Designing a nanobody against MarA

The target is the multiple antibiotic resistance protein MarA from Actinomycetes, or possibly one domain of it: MAAAGPVAADARHVLADLLYWVDERLHEPLTAPDLARRANMSTRNLTRRFTATTGVTPLRWLHTRRIHRARELLETTDDSIELIASRTGMGTAATLRRHFHRALGVPPDTYRRTFRNPVP

The binder is a nanobody (VHH) that starts as: EVQLVESGGGVVQPGGSLRLSCAASGFAIIFFRMSWVRQAPGKGPEWVSSISPASGRTYYADSVKGRFTISRDNSKNTLYLQMNSLRPEDTALYYCAREDYDGFKLDYKSSQGTLVTVSS

Structure prediction before any mutation:
Amino acid sequence: MAAAGPVAADARHVLADLLYWVDERLHEPLTAPDLARRANMSTRNLTRRFTATTGVTPLRWLHTRRIHRARELLETTDDSIELIASRTGMGTAATLRRHFHRALGVPPDTYRRTFRNPVP
Amino acid sequence: EVQLVESGGGVVQPGGSLRLSCAASGFAIIFFRMSWVRQAPGKGPEWVSSISPASGRTYYADSVKGRFTISRDNSKNTLYLQMNSLRPEDTALYYCAREDYDGFKLDYKSSQGTLVTVSS
């Protein structure tokens, strides 16, 4: 009862399936119509339901998820910034650096170094 | 209304184990990066562990790696922290937190925490 919250049960299952699908495909050029097609909804209906469930639009979620995935890869791998940009759908290292710095306040290289060697 | 309610804290001897729970309402935890944060008396907050949305990749502070395990049960909308091999320095008030997607910040203002005390 209370665990279901404000999200309808059918929308929650469809959106969860969409998120799993997207998380495996972050490297691909995904558009709002692509997400809507995967969810078997119109773009308008997807945006409405997704925002009600998550608080952000599907594309804003996707952008944010890519930055989070980049952060996760910086934390857990030695992949180059170029490889991480490719794996997260950012395209180039320059694009990743710009978006990452804007979101987290530090460059990716600095983030990785600080995370692995925190000042005591 | 977003609410996070922690439970499972208590007093335990060094080397002991505890399992913390965090029941979430007002949102579905699968859509958000969820974290455990702790605050020892007189100190600032310290990040402990996180679990990513969807895929559920897990991350740990160096101080707890190998001893603590974060997990979630999406059907119960509940986050867990299994804490093994507890040490006196693990004594703290433990909070669960949802990452604020717009600001990349942890939001734990909606929770009171659960106290863990490790003493002989």

The site is almost entirely helical. It includes hydrophobic target residues such as L15, L19, Y20 and W61, basic ones such as R60, R65 and R71, and the acidic D23, E72 and E75. Numbering runs sequentially along each chain and follows no antibody scheme.

All structures and effects on binding here are computed, so they are presumably sensible estimates but not measurements. Each round alters the parent sequence, the best design so far. At first that is the starting nanobody, which has no reliable placement on MarA.

Round 1. What does E99M do, replacing a binder glutamate whose contacts are unknown with an uncharged methionine?

Result: It gives a predicted loss. The binder still has no dependable placement, so contacts cannot explain why.

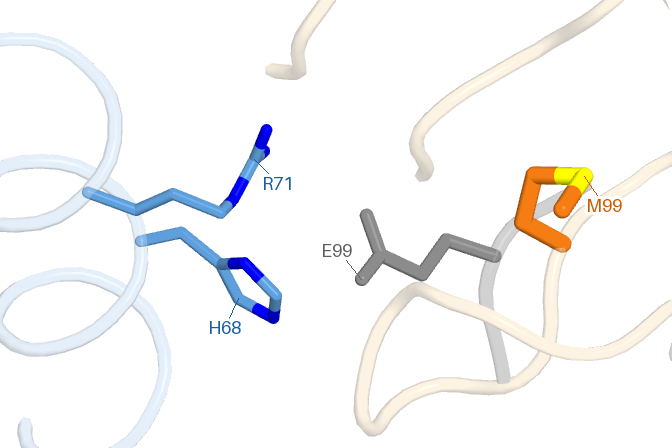
Binder substitution E99M near target H68 and R71, with the old side chain gray, the new one orange and target residues blue. Throughout, dashed lines are the polar contacts of just the one model drawn; only those that persist from model to model count as bonds in the text.

Round 2. Binder S52 also has no established partners. How does the longer, greasier side chain of S52M fare?

Result: The variant ranks lower. Its position remains uncertain, so a shortage of room for methionine is only a guess.

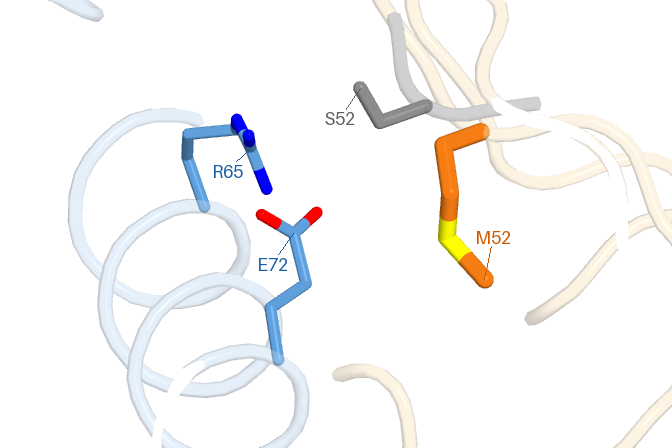
S52M on the binder, with target R65 and E72.

Round 3. P53S removes one binder proline and D102P introduces another, both at positions with unknown contacts. What is their joint effect?

Result: The pair is computed to be unfavorable. Both alter backbone flexibility, but no clear binding mode emerges and their effects cannot be separated.

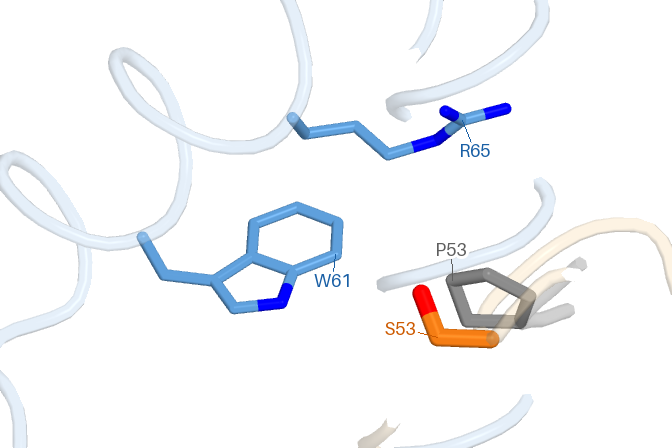
P53S on the binder, with target W61 and R65.

Round 4. What happens when G103N gives a side chain to a binder glycine with no known contacts?

Result: This is a predicted gain, and G103N enters the parent sequence. The binder now has a defined placement, yet N103 makes no consistent contact with the target. The benefit may be indirect, perhaps because asparagine limits the shapes its loop can adopt.

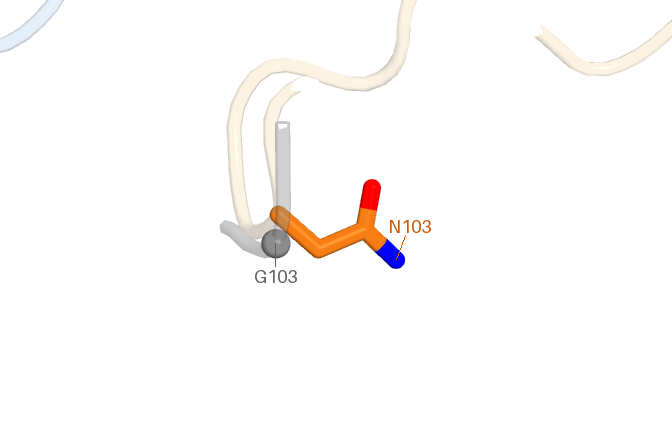
G103N on the binder, with no target residue near enough to be drawn.

Round 5. In the new parent sequence, binder P53 rests against target R65. How does P53N compare?

Result: It is a poorer predicted binder, and its placement becomes uncertain. The proline ring may supply a packing surface or a backbone shape that asparagine cannot match.

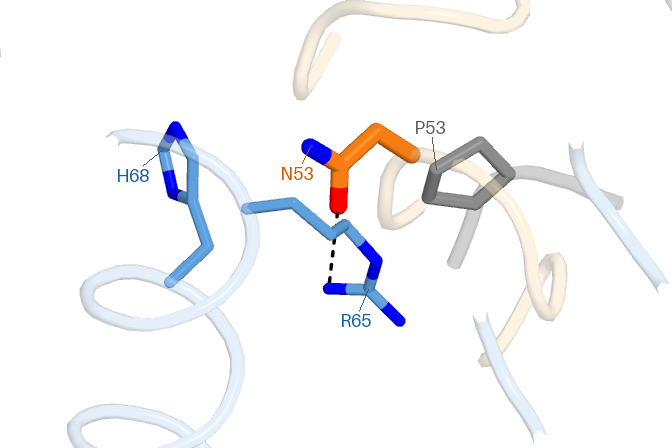
P53N on the binder, with target R65 and H68.

Round 6. What if P53R puts an arginine in place of the same proline, next to target R65?

Result: The predicted loss is large, and no reliable binding mode remains. Repulsion from target R65 and nearby arginines probably adds to the cost of removing the ring.

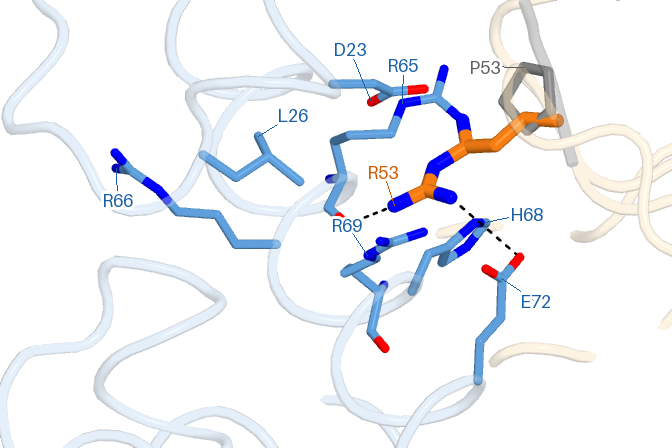
P53R on the binder, with target residues including R65, R66, R69 and E72.

Round 7. Binder F31 lies against target R12, L15, A16, L19 and T53. What follows from F31P?

Result: The design ranks lower and can no longer be positioned with confidence. Proline probably covers too little of this largely hydrophobic patch, and it may also bend the loop.

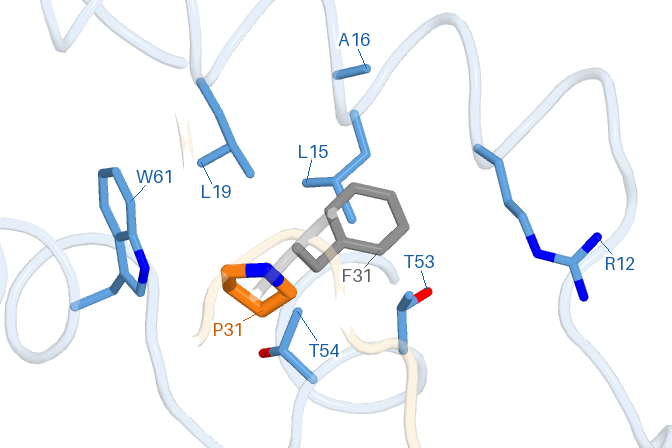
F31P on the binder, with target residues including R12, L15, A16, L19 and T53.

Round 8. Binder A54 touches target L19. How does the larger hydrophobic side chain of A54I do there?

Result: It is computed to be unfavorable, leaving the complex poorly defined. A space that suits a methyl group may be too tight for a branched side chain.

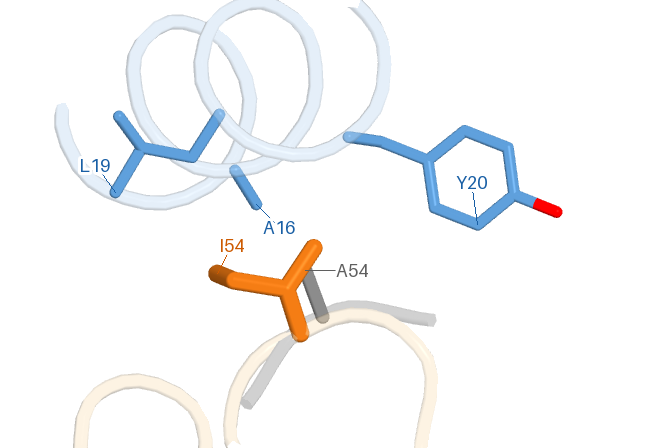
A54I on the binder, with target A16, L19 and Y20.

Round 9. Binder S55 hydrogen-bonds to target D23, and binder E99 forms a salt bridge with target R71. What do S55G and E99A do together?

Result: They make a far poorer predicted binder with no settled placement. Neither new residue can make the old side-chain interaction, a plausible cause, though this round alone cannot divide the cost.

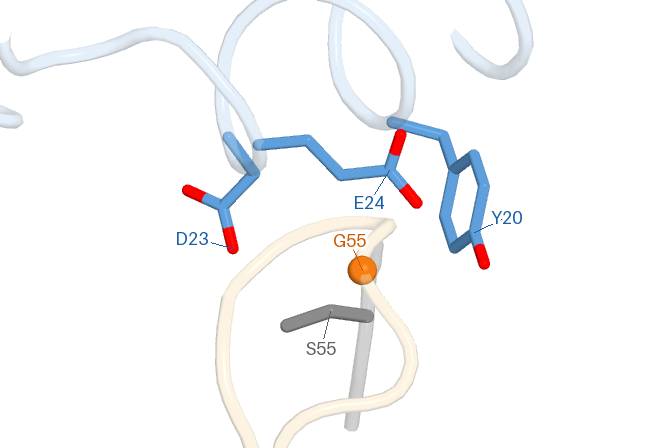
S55G, one of the paired binder substitutions, with target Y20, D23 and E24.

Round 10. F31W puts a bigger aromatic ring where binder F31 meets the patch around target L15 and L19. Where does it rank?

Result: It ranks lower, and the binding mode is uncertain. Since proline also loses here, the patch seems to prefer the size and shape of phenylalanine.

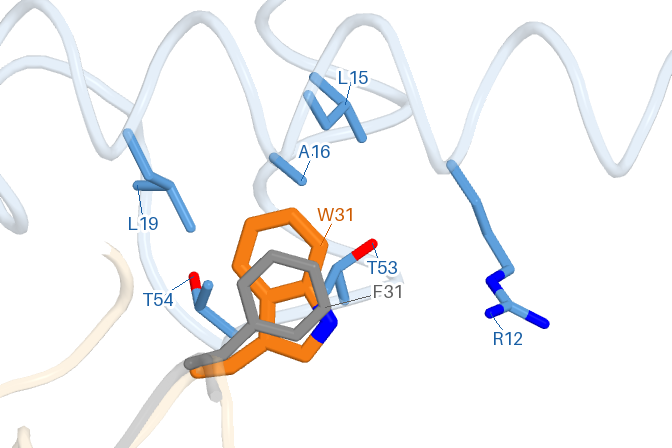
F31W on the binder, with target R12, L15, A16, L19, T53 and T54.

Round 11. What does S55G do alone, removing the binder hydroxyl that bonds to target D23?

Result: A predicted loss follows, with no dependable placement. The missing hydrogen bond or a looser backbone could be responsible. The drop is smaller than in round 9, suggesting that E99A carries a cost of its own in that pair.

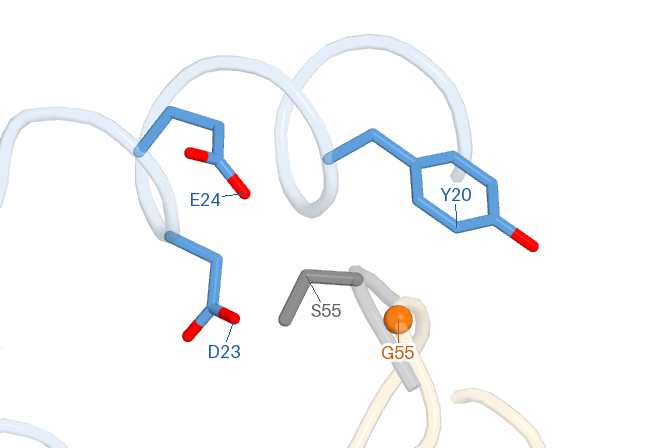
S55G on the binder, with target Y20, D23 and E24.

Round 12. Binder S52 only grazes target R65 and E72, while binder S55 bonds to target D23. What comes of making both basic with S52R and S55K?

Result: The variant ranks far lower, and its contacts cannot be assigned. Crowding or repulsion near target R65 is possible, but neither substitution is tested alone.

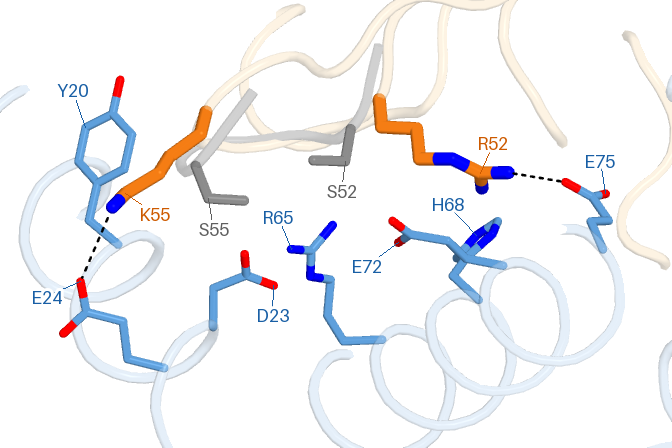
S52R and S55K on the binder, with target residues including D23, E24, R65 and E72.

Round 13. How does S55R fare as a single replacement for the serine that bonds to target D23?

Result: It ranks about level, and the parent sequence is kept. Binder R55 forms a salt bridge with target E24, and binder I30 gains contact with target Y20. These may offset the lost hydrogen bond, whereas glycine offers nothing in exchange.

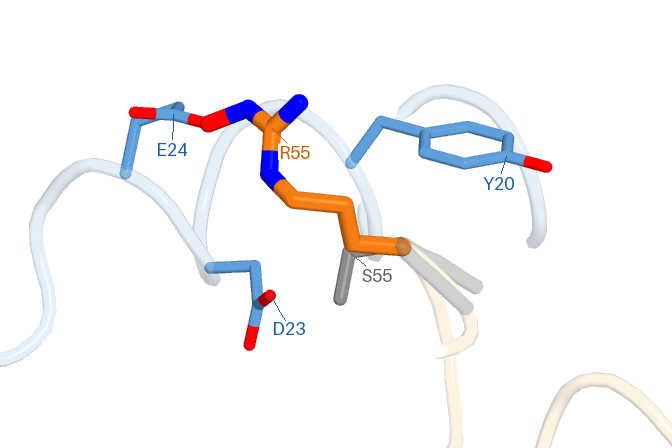
S55R on the binder, with target Y20, D23 and E24.

Round 14. E99Q keeps the shape of the binder glutamate paired with target R71 but removes its charge. What is the effect?

Result: The substitution is computed to be unfavorable, and the placement becomes unreliable. Together with the methionine and alanine variants, this suggests that the negative charge matters at position 99.

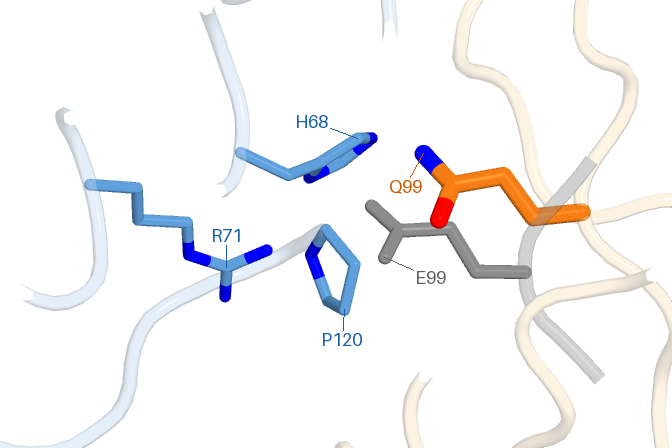
E99Q on the binder, with target H68, R71 and P120.

Round 15. What happens when P53E replaces the proline lying against target R65 with an acidic residue?

Result: Predicted binding is essentially unchanged, and the parent sequence keeps proline. Binder E53 retains the packing with target R65, adds a salt bridge to it and hydrogen-bonds to target H68, but sits near the like-charged target E72. Target Y20 gains contact with binder I30 and a hydrogen bond involving the backbone at binder A54. The additions may just balance the repulsion and the missing ring, a compensation that asparagine and arginine apparently lack.

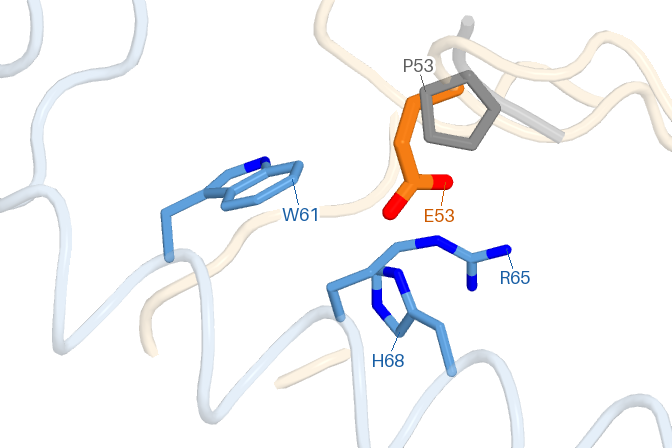
P53E on the binder, with target W61, R65 and H68.

Round 16. Binder A28 brushes target R12, and binder Y59 both packs against and hydrogen-bonds to target E72. How do A28W and Y59N fare together?

Result: The design is a better predicted binder, and both substitutions join the parent sequence. W28 lies against target R12, while N59 hydrogen-bonds to target E75 and touches target T76. A broad indole ring suits an arginine neighbor, and an amide can donate a hydrogen bond to a carboxylate, so either or both could account for the gain.

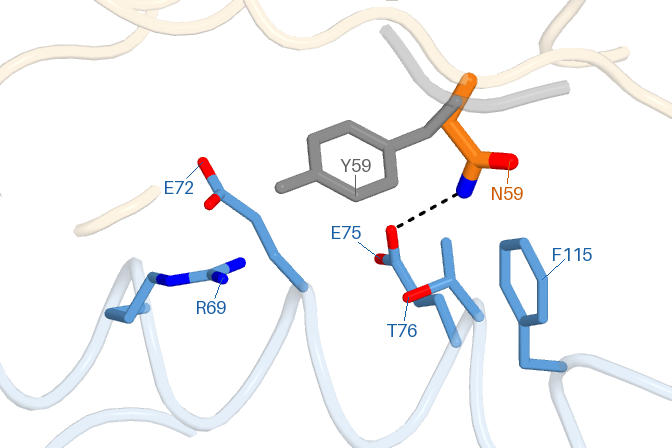
Y59N on the binder, with target residues including E72, E75 and T76.

Round 17. Binder S52 still makes only glancing contact with target R65 and E72. What does S52L do?

Result: It brings a predicted loss. L52 packs against target E72 and binder F31 reaches target T54, but binder P53 loses its packing with target R65, as does binder S55 with target Y20. The extra bulk may displace the loop, which would also fit the methionine result.

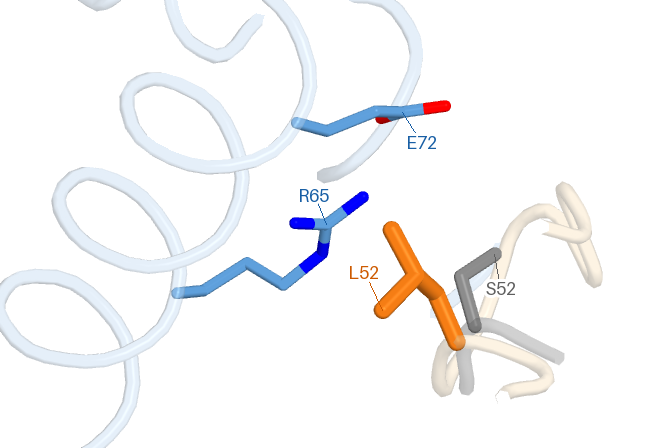
S52L on the binder, with target R65 and E72.

Round 18. Binder R33 forms a salt bridge with target E75 and lies close to the like-charged target R71. How does R33Y compare?

Result: The predicted gain is large, and R33Y is carried into the parent sequence. Y33 packs against target H68 and E72 and hydrogen-bonds to E72. Relief of repulsion and the new ring contacts probably outweigh what is given up: the bridge to target E75, another between binder R57 and target D23, and the packing of binder S55 against target Y20.

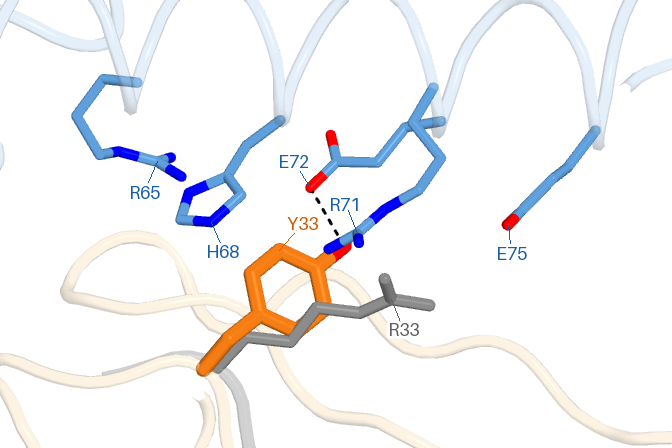
R33Y on the binder, with target R65, H68, R71, E72 and E75.

Round 19. Binder S52 skims target R65 and E72. Binder Y101 sits against target T54, V56, W61 and T64, with a hydrogen bond to W61 and a backbone hydrogen bond to T64. What do S52N and Y101H do together?

Result: The pair is computed to be strongly unfavorable. N52 touches the target as lightly as serine does. H101 keeps target T54, V56 and the backbone bond, but loses its interactions with W61 and its packing against T64. Binder Y33 also parts from target E72, and binder W47 from target F115, although binder F31 gains target T54 and binder E99 packs against target H68. The smaller ring is a plausible cause, but a contribution from S52N cannot be excluded.

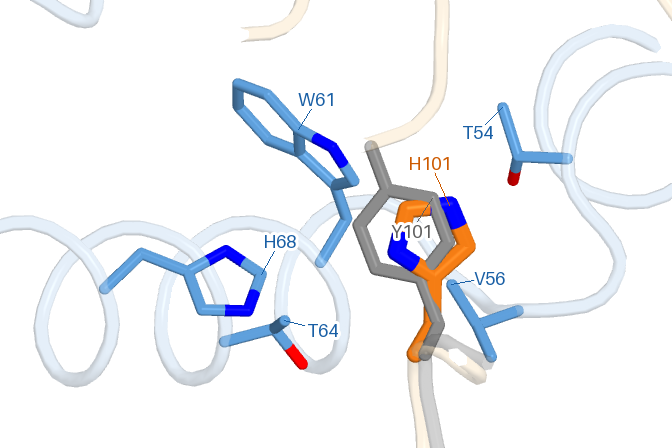
Y101H on the binder, with target T54, V56, W61, T64 and H68.

The best design overall comes from round 18 and carries A28W, R33Y, Y59N and G103N. It ranks far higher than the start and has a confidently predicted interface.

Its sequence is: EVQLVESGGGVVQPGGSLRLSCAASGFWIIFFYMSWVRQAPGKGPEWVSSISPASGRTNYADSVKGRFTISRDNSKNTLYLQMNSLRPEDTALYYCAREDYDNFKLDYKSSQGTLVTVSS

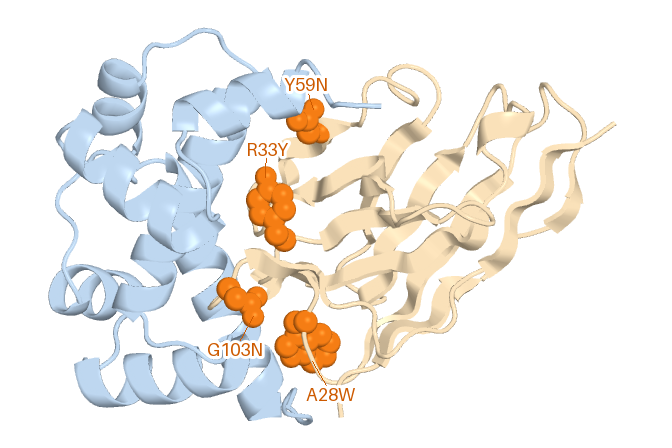
The whole final complex, with MarA pale blue, the nanobody pale orange and the side chains that differ from the start as orange spheres.

The predictions favor a binder that lays aromatic side chains along MarA's helices. Binder F31 covers the patch around target L15 and L19, Y33 meets target H68 and E72, and Y101 fits against target T54, V56, W61 and T64. Binder W28 adds packing with target R12, though its benefit is seen only together with N59. Binder F32 meets target T54, W47 meets target F115, and F104 meets target T64, I67, H68, A103 and L104, but these binder positions are untested.

Around the rings, the predictions favor polar groups matched to the local charge: an acid at binder 99 for target R71, and a side chain at binder 55 that can engage target D23 or E24. The modelled interface also pairs binder N59 with target E75, binder D102 with target R60, and binder R57 with target E72, despite the nearby target R65 and R69. In the binder's loops, the preferred choices are the small S52 and A54, proline at 53 with glutamate about equal, and asparagine over glycine at 103.

The predictions argue against added bulk at binder 52 or 54, proline or tryptophan at 31, glycine at 55 and a neutral residue at 99, and less certainly against a smaller ring at 101. They also disfavor arginine at binder 33 or 53, where it would face the target's own arginines.